Target, a DUF1579 domain-containing protein from an unclassified Sphingomonas: MKPLLGRWEAEAVGPDGASTMQCTREFKPVLNGSYIQLSAVWVIGPNRQYEELALFGKGESGLIFHSYTSDGKRSNGVAASALDVDPHAIAFEADMPAGRARMVYWPAGDGAFFFAVESKTKKGWNRFMQHRYTPLPG

Starting binder, a nanobody: QVQLQESGGGLVQAGGSLRLSCAASGYTDLFLFIGWYRQAPGKEREFVAAIIYSGSLNYADSVKGRFTISRDNAKNTVYLQMNSLKPEDTAVYYCAAVVGDNPTAAYWGQGTQVTVSS

The two are predicted to dock like this:
């Protein structure tokens, strides 16, 4: 996960095709480097935001994560391969009530990364979103 | 809280049409996607169609060209127009939404039954 460390921003176009939302992600080592913490924020208007806090750490078969969101939801997942996306991809898989999901990070050039969310299909993966995260100063 | 309410299910003959509605409330500006899944008896729930955050439309291969998903932003309602229905389309149809970029935090409606007779 070293390439993801730091603070990052993206601008996402909303479902209406016109509204924009500011997204930030921060990955930092915590608990003496035993875990990597993600803090994610989506801002969509005055007094409207959505937040995620997650911890990534070593499990039995590789990295695992546990995630908590400001709507009171909880989730977890495991490290996975996404070589079909990029040779340097960092990916995680999690079970949804409706099937398997994959979260994928890969280099976008200029020190940026892409982040995508996908769901498993019979023929591969169906991508629901892709955002380009650029580094924030600091 | 996100709340999703489906309507428009029913019984229809093969070759017929139905339109499903999903009325949504809460975090509607943050939906990573909103769309439809279905579950036939004895089968796993499967993806049907979604509007993803950018506004792009995604369909399962089995419904492309027959089903159309659309959205009325003023009413926070998503529609599934189902044409050329087949008996294989018989299932409970669920509206589903995901907030933010964590897909495991999904919200679901109660489901609406669609039955396509031969």
């Amino acid at each position: 996960m070293k390439p993801l460390l730091g603070r990052w921003e993206a601008e996402a176009v909303g479902p209406d095709g016109a509204s924009t939302m500011q997204c930030t992600r921060e990955f930092k080592p915590v608990l003496n480097g035993s875990y990597i913490q993600l803090s994610a924020v989506w801002v969509i208007g005055p007094n409207r935001q959505y937040e995620e806090l997650a911890l990534f750490g070593k499990g039995e078969s590789g990295l695992i994560f546990h995630s908590y969101t400001s709507d009171g939801k909880r989730s977890n997942g495991v490290a996975a391969s996404a070589l079909d996306v990029d040779p340097h991809a960092i990916a995680f898989e999690a079970d949804m009530p409706a099937g398997r999901a994959r979260m994928v990070y890969w280099p976008a050039g200029d020190g940026a990364f892409f982040f995508a969310v996908e769901s498993k299909t019979k023929k591969g993966w169906n991508r629901f979103m892709q955002h380009r995260y650029t580094p924030l100063p600091g | 809280q996100v709340q999703l309410q489906e309507s428009g299910g029913g019984l229809v003959q093969a070759g017929g049409s139905l339109r499903l509605s999903c009325a949504a409330s809460g975090y509607t500006d943050l939906f990573l996607f909103i769309g439809w899944y279905r579950q036939a008896p004895g089968k796993e729930r499967e993806f049907v169609a979604a509007i993803i955050y950018s506004g792009s439309l995604n369909y399962a291969d089995s419904v492309k060209g027959r089903f159309t998903i659309s959205r009325d932003n003023a009413k926070n309602t998503v529609y599934l127009q189902m044409n050329s229905l087949k008996p294989e389309d018989t299932a409970v149809y669920y509206c589903a939404a995901v907030v933010g970029d964590n897909p495991t935090a999904a919200y679901w409606g109660q489901g609406t039954q669609v039955t396509v007779s031969s």

The site lies mostly on the target's strands, where hydrophobic residues such as W42, Y50, V117, F128 and M129 sit among charged and polar ones such as R25, E52 and D71. The nanobody meets it with all three binding loops (CDRs) and some framework. Numbering runs sequentially along each chain, not by an antibody scheme. Every structure and outcome here is computed, not measured.

Is N58D, in CDR2, likely to make the binder stickier?

Result: No, likely unchanged. N58 hydrogen-bonds to target N126, which the aspartate only grazes, while binder T104 picks up target D95. The lost bond seems to matter little.

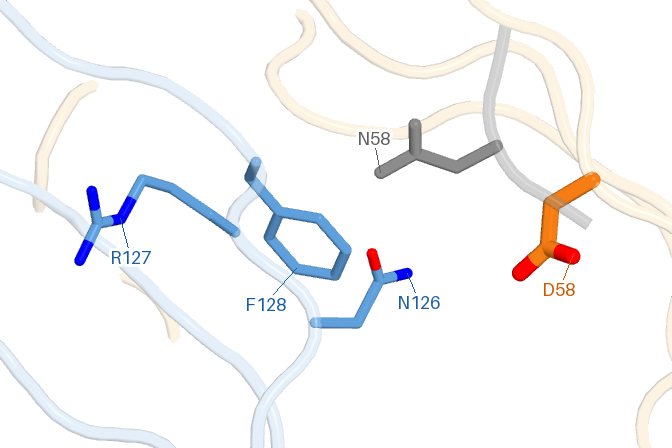
N58D near target N126, R127 and F128, with the old side chain gray, the new one orange and the target's residues blue. Throughout, dashed lines are the polar contacts of just the one model drawn; some don't hold up in repeat predictions, and the text doesn't count them.

What verdict would you give I52M, also in CDR2?

Result: Unfavourable; predicted binding goes down. I52 rests against target F128, but the mutant cannot be placed with confidence. Methionine is hydrophobic too, so shape or flexibility may be the problem.

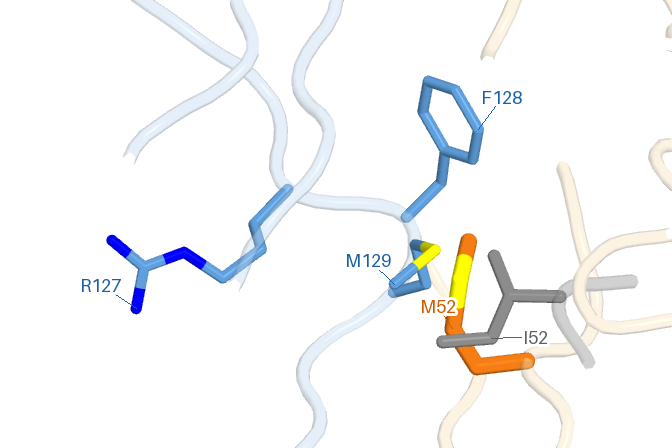
I52M near target R127, F128 and M129.

In the model, does L32W in CDR1 tighten or loosen the complex?

Result: Neither. L32 contacts target V117 and M129. Tryptophan keeps M129 and spreads over target A12 to G14, W42 and H131, while binder D29 leaves target I44. Wider contact brings no clear gain.

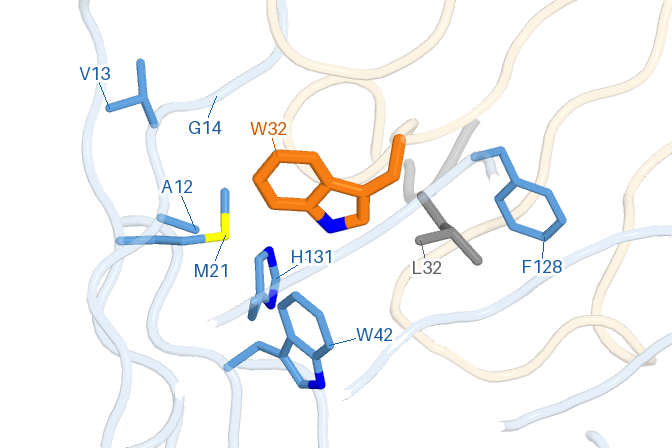
L32W near target V13, G14, W42 and H131.

Is the V98L mutant, in CDR3, expected to bind worse?

Result: Yes, worse. V98 only brushes target M96, and the leucine mutant has no reliable pose. So light a contact explains little; perhaps valine supports the loop's shape.

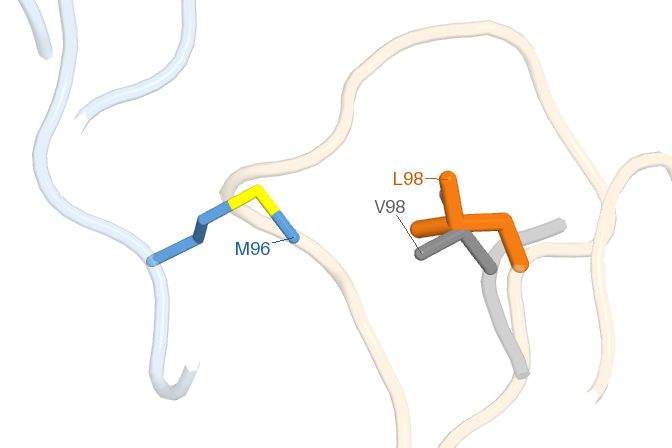
V98L near target M96.

Is L32I likely to make the binder stickier?

Result: No, likely unchanged. Isoleucine keeps target M129 and trades V117 for F128, and binder D29 again leaves target I44. Position 32 seems to accept quite different hydrophobic shapes.

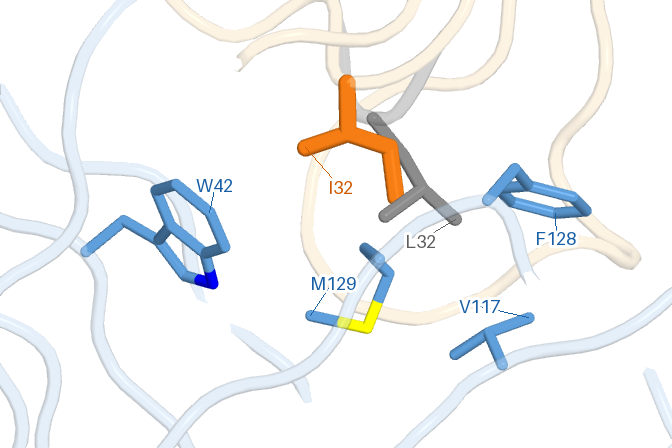
L32I near target V117, F128 and M129.

How would you judge Y53N, in CDR2?

Result: Neutral; predicted binding is flat. Y53 lies against target V13, G14, P15 and M21, whereas asparagine makes only glancing contacts. Binder D29 also loses target I44 and its salt bridge to target R48. Both the ring and the bridge appear dispensable.

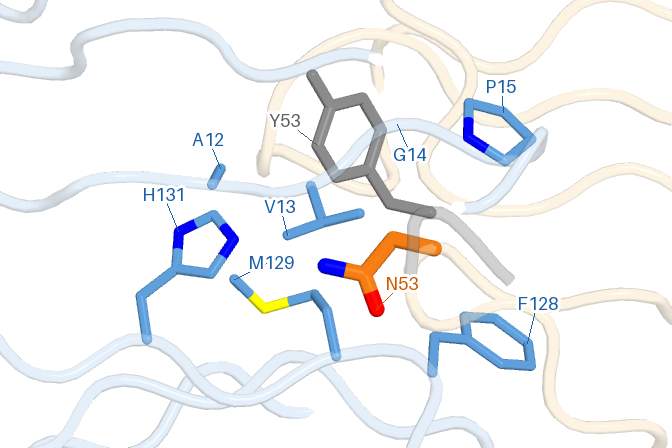
Y53N near target V13, G14, P15 and M129.

Does I52D+S54D+P103T+Y107W tighten or loosen the modelled complex?

Result: It loosens it greatly, leaving no trustworthy pose. Before the edits, I52 contacts target F128, and S54 skims target V13 to P15. In CDR3, P103 nestles among target M96, A101, M103 and V117, while Y107 hydrogen-bonds to target D71. Putting polar groups on hydrophobic surfaces and removing the tyrosine hydroxyl could each hurt, but no single edit can be blamed.

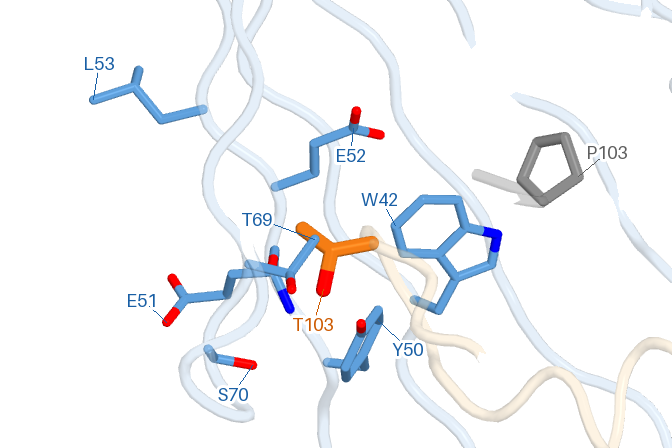
P103T, with the mutant laid onto the earlier design's pose, and target W42, Y50 and E52.

Is the G100R mutant, in CDR3, predicted to bind worse?

Result: Yes, worse. G100 lightly touches target W42 and Y50, and with arginine the pose becomes uncertain. There may be no room for a long side chain, or the loop may need glycine's flexibility.

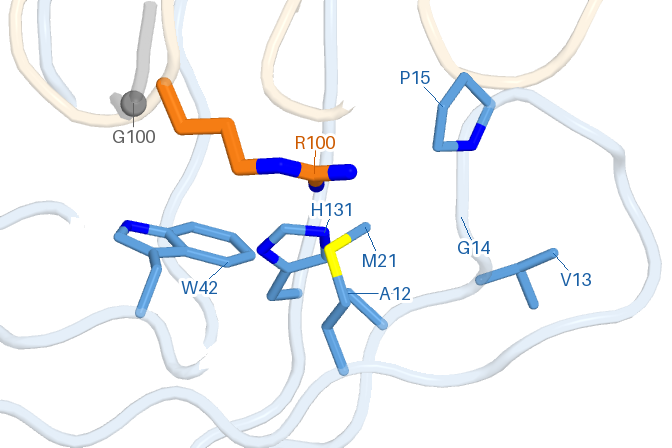
G100R near target M21, W42 and H131.

Is Y53R likely to make the binder stickier?

Result: Yes, likely stickier, and it becomes the best design so far. The tyrosine's packing gives way to faint contacts with target V13, F128, M129 and H131. Binder D29 loses target I44 and R48, and binder N58 loses its bond to target N126. These contacts do not explain the gain.

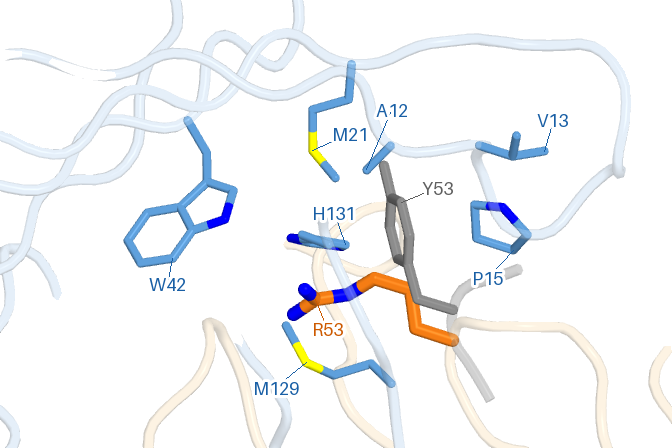
Y53R near target V13, P15, M129 and H131.

What verdict would you give D29S+S54N+N58D+T104G?

Result: Favourable; predicted binding goes up, and all four edits join Y53R. Where S54 only grazed target F128, N54 bonds backbone to backbone with it and also hydrogen-bonds to the backbone of target R127. D58 restores the bond to target N126. Position 29 remains peripheral, and G104 gives up threonine's packing against target S75, A94 and D95. Better anchoring of CDR2 is a plausible cause, though the credit belongs to the set, and N58D alone was neutral earlier.

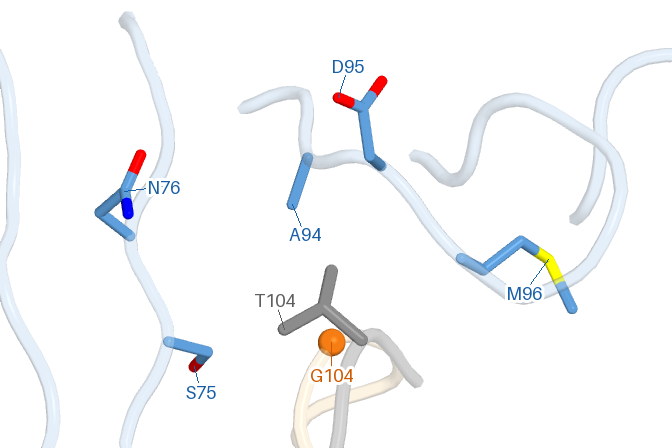
T104G near target S75, A94 and D95.

In the model, does S56R in CDR2 tighten or loosen the complex?

Result: Neither, so it is not kept. S56 has no steady contact, while arginine hydrogen-bonds to target N126 and the backbone of R127. Bonds at an exposed edge may barely repay the cost of displacing water and fixing a flexible side chain.

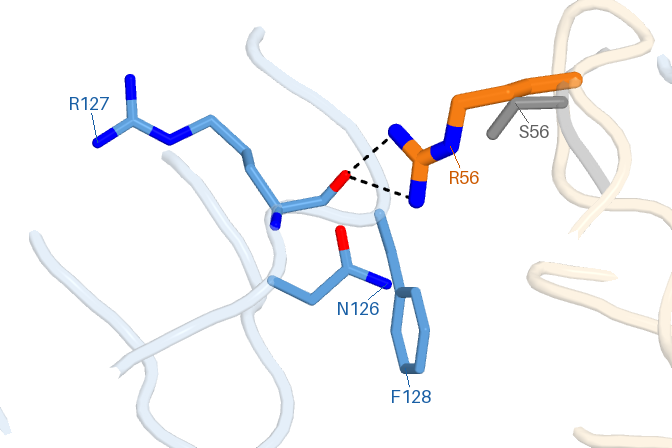
S56R near target N126, R127 and F128.

Is the I52P mutant expected to bind worse?

Result: No, far better, and the edit is carried forward. Proline contacts target F128 just as isoleucine does, but its neighbours gain. Binder R53 forms a backbone-to-backbone bond with F128, and binder N54 reaches the backbone of target V13 and packs against target M129. Proline probably holds CDR2 in a shape suited to the target's backbone, which flexible methionine, tried in the starting design, would not enforce.

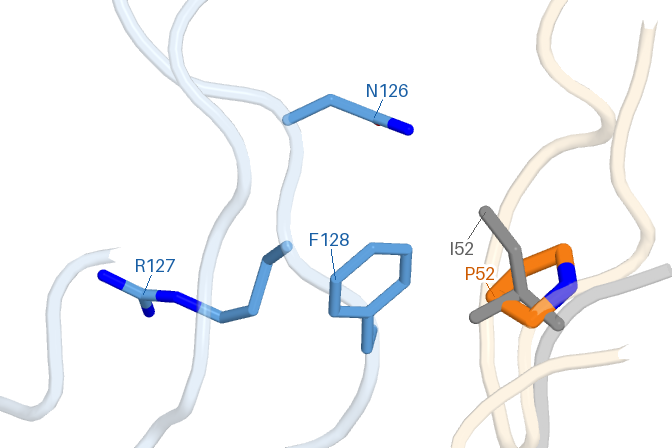
I52P near target N126, R127 and F128.

With P52 in place, is S56R likely to make the binder stickier?

Result: No, likely unchanged. Serine and arginine both just brush target N126, and binder R53 loses target G14 and its backbone bond to target F128. Arginine offers no clear benefit in either setting.

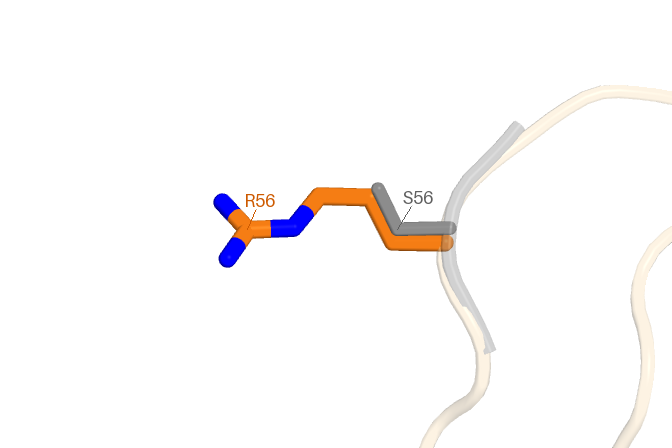
S56R, with no target residue close enough to be drawn.

How would you judge S29D+R53Y+D58N+G104T?

Result: Strongly unfavourable; predicted binding falls sharply. These reversions restore the salt bridge from D29 to target R48 and the packing of T104. However, Y53 lacks arginine's bonds to target H131 and the F128 backbone, and N58 loses the bond to target N126. Binder F33 and Y37 also lose contacts with target P97. The CDR2 bonds may be worth more than what is regained, but the four edits cannot be separated.

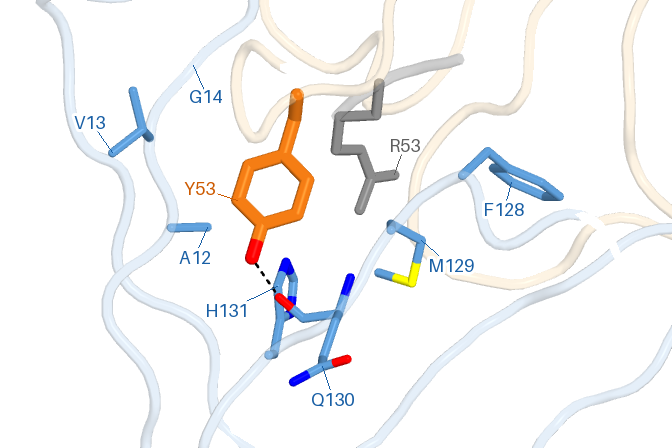
R53Y near target V13, F128, M129 and H131.

Does V99Y, in CDR3, tighten or loosen the modelled complex?

Result: It loosens it greatly. V99 sits against target Y50, which the larger tyrosine hardly reaches. Binder F33 and Y37 rearrange around target P97 and A98, and binder R53 leaves target G14. The ring seems to unsettle the fit well beyond its own position.

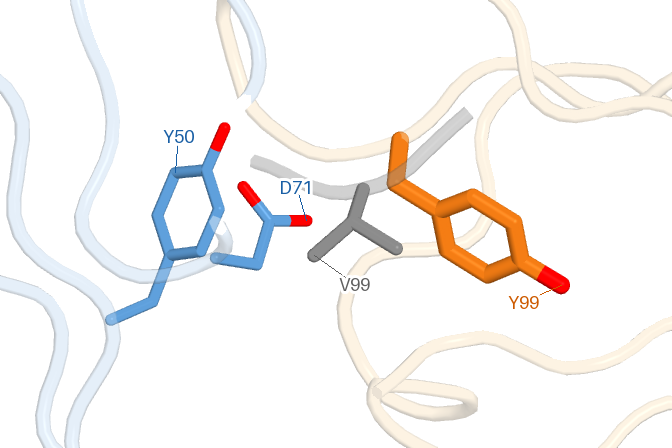
V99Y near target Y50 and D71.

Is the L30T+R53H+S56Y+V99T mutant predicted to bind worse?

Result: Yes, far worse, and its pose is uncertain. In the best design so far, CDR1's L30 lies among target M21, W42, I44 and Y50, with V99 also against Y50. Threonine adds a hydroxyl at both hydrophobic spots. Histidine lacks the reach of R53, which bonds to target H131, and tyrosine adds bulk where S56 skims target N126. Any of these could contribute.

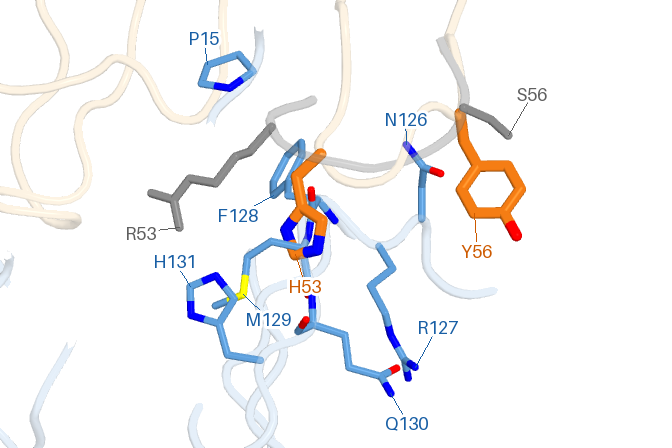
R53H and S56Y, with the mutant laid onto the earlier design's pose, and target N126, F128, M129 and H131.

Is P103I likely to make the binder stickier?

Result: No, likely far less sticky. P103 fits against target A101, M103 and V117. Isoleucine keeps A101 but shifts to target A94 and R102, while binder N54 and D101 both lose target M129. Hydrophobicity alone appears insufficient; proline's compact ring probably both fits the patch and shapes CDR3.

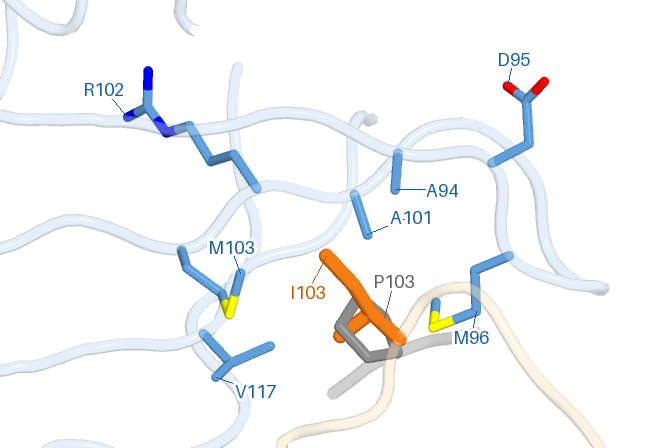
P103I near target A94, A101, M103 and V117.

The best design overall carries D29S+I52P+Y53R+S54N+N58D+T104G. It is predicted to bind far better than the start, with a confidently modelled interface.

Final sequence: QVQLQESGGGLVQAGGSLRLSCAASGYTSLFLFIGWYRQAPGKEREFVAAIPRNGSLDYADSVKGRFTISRDNAKNTVYLQMNSLKPEDTAVYYCAAVVGDNPGAAYWGQGTQVTVSS

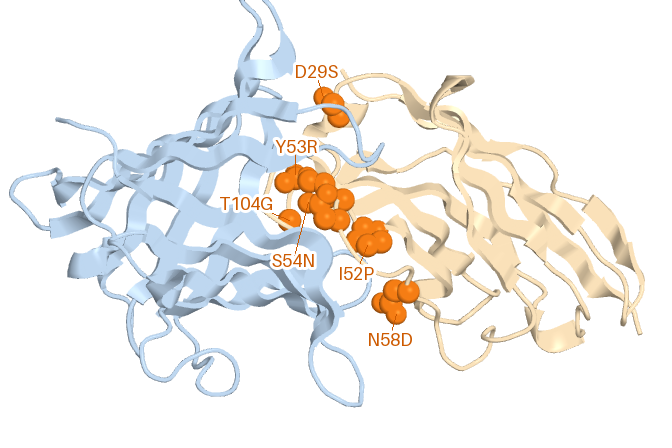
The whole final complex, with the target pale blue, the binder pale orange and the side chains that differ from the start as orange spheres.

So what does this target want? The predictions favour a CDR2 shaped to hydrogen-bond with the target's backbone around F128 and V13. Binder P52 and R53 have the clearest support, since each helps as a single edit. N54, D58, S29 and G104 are supported only as a group.

The predictions also favour compact hydrophobic side chains: binder L30 and V99 against target Y50, and P103 against target A101, M103 and V117. Position 32 accepts several hydrophobic shapes. The polar contacts of CDR3 are present from start to finish, though none is tested alone: binder D101 pairs with target R25, N102 with target E52, S67 and S75, and Y107 with target D71.

The models argue against methionine at binder position 52, extra bulk at 98, 99 or 100, and replacing P103. Arginine at 56 brings no predicted gain, and the salt bridge to target R48 can be spared. Here, loop shape and fit seem to matter more than added contact.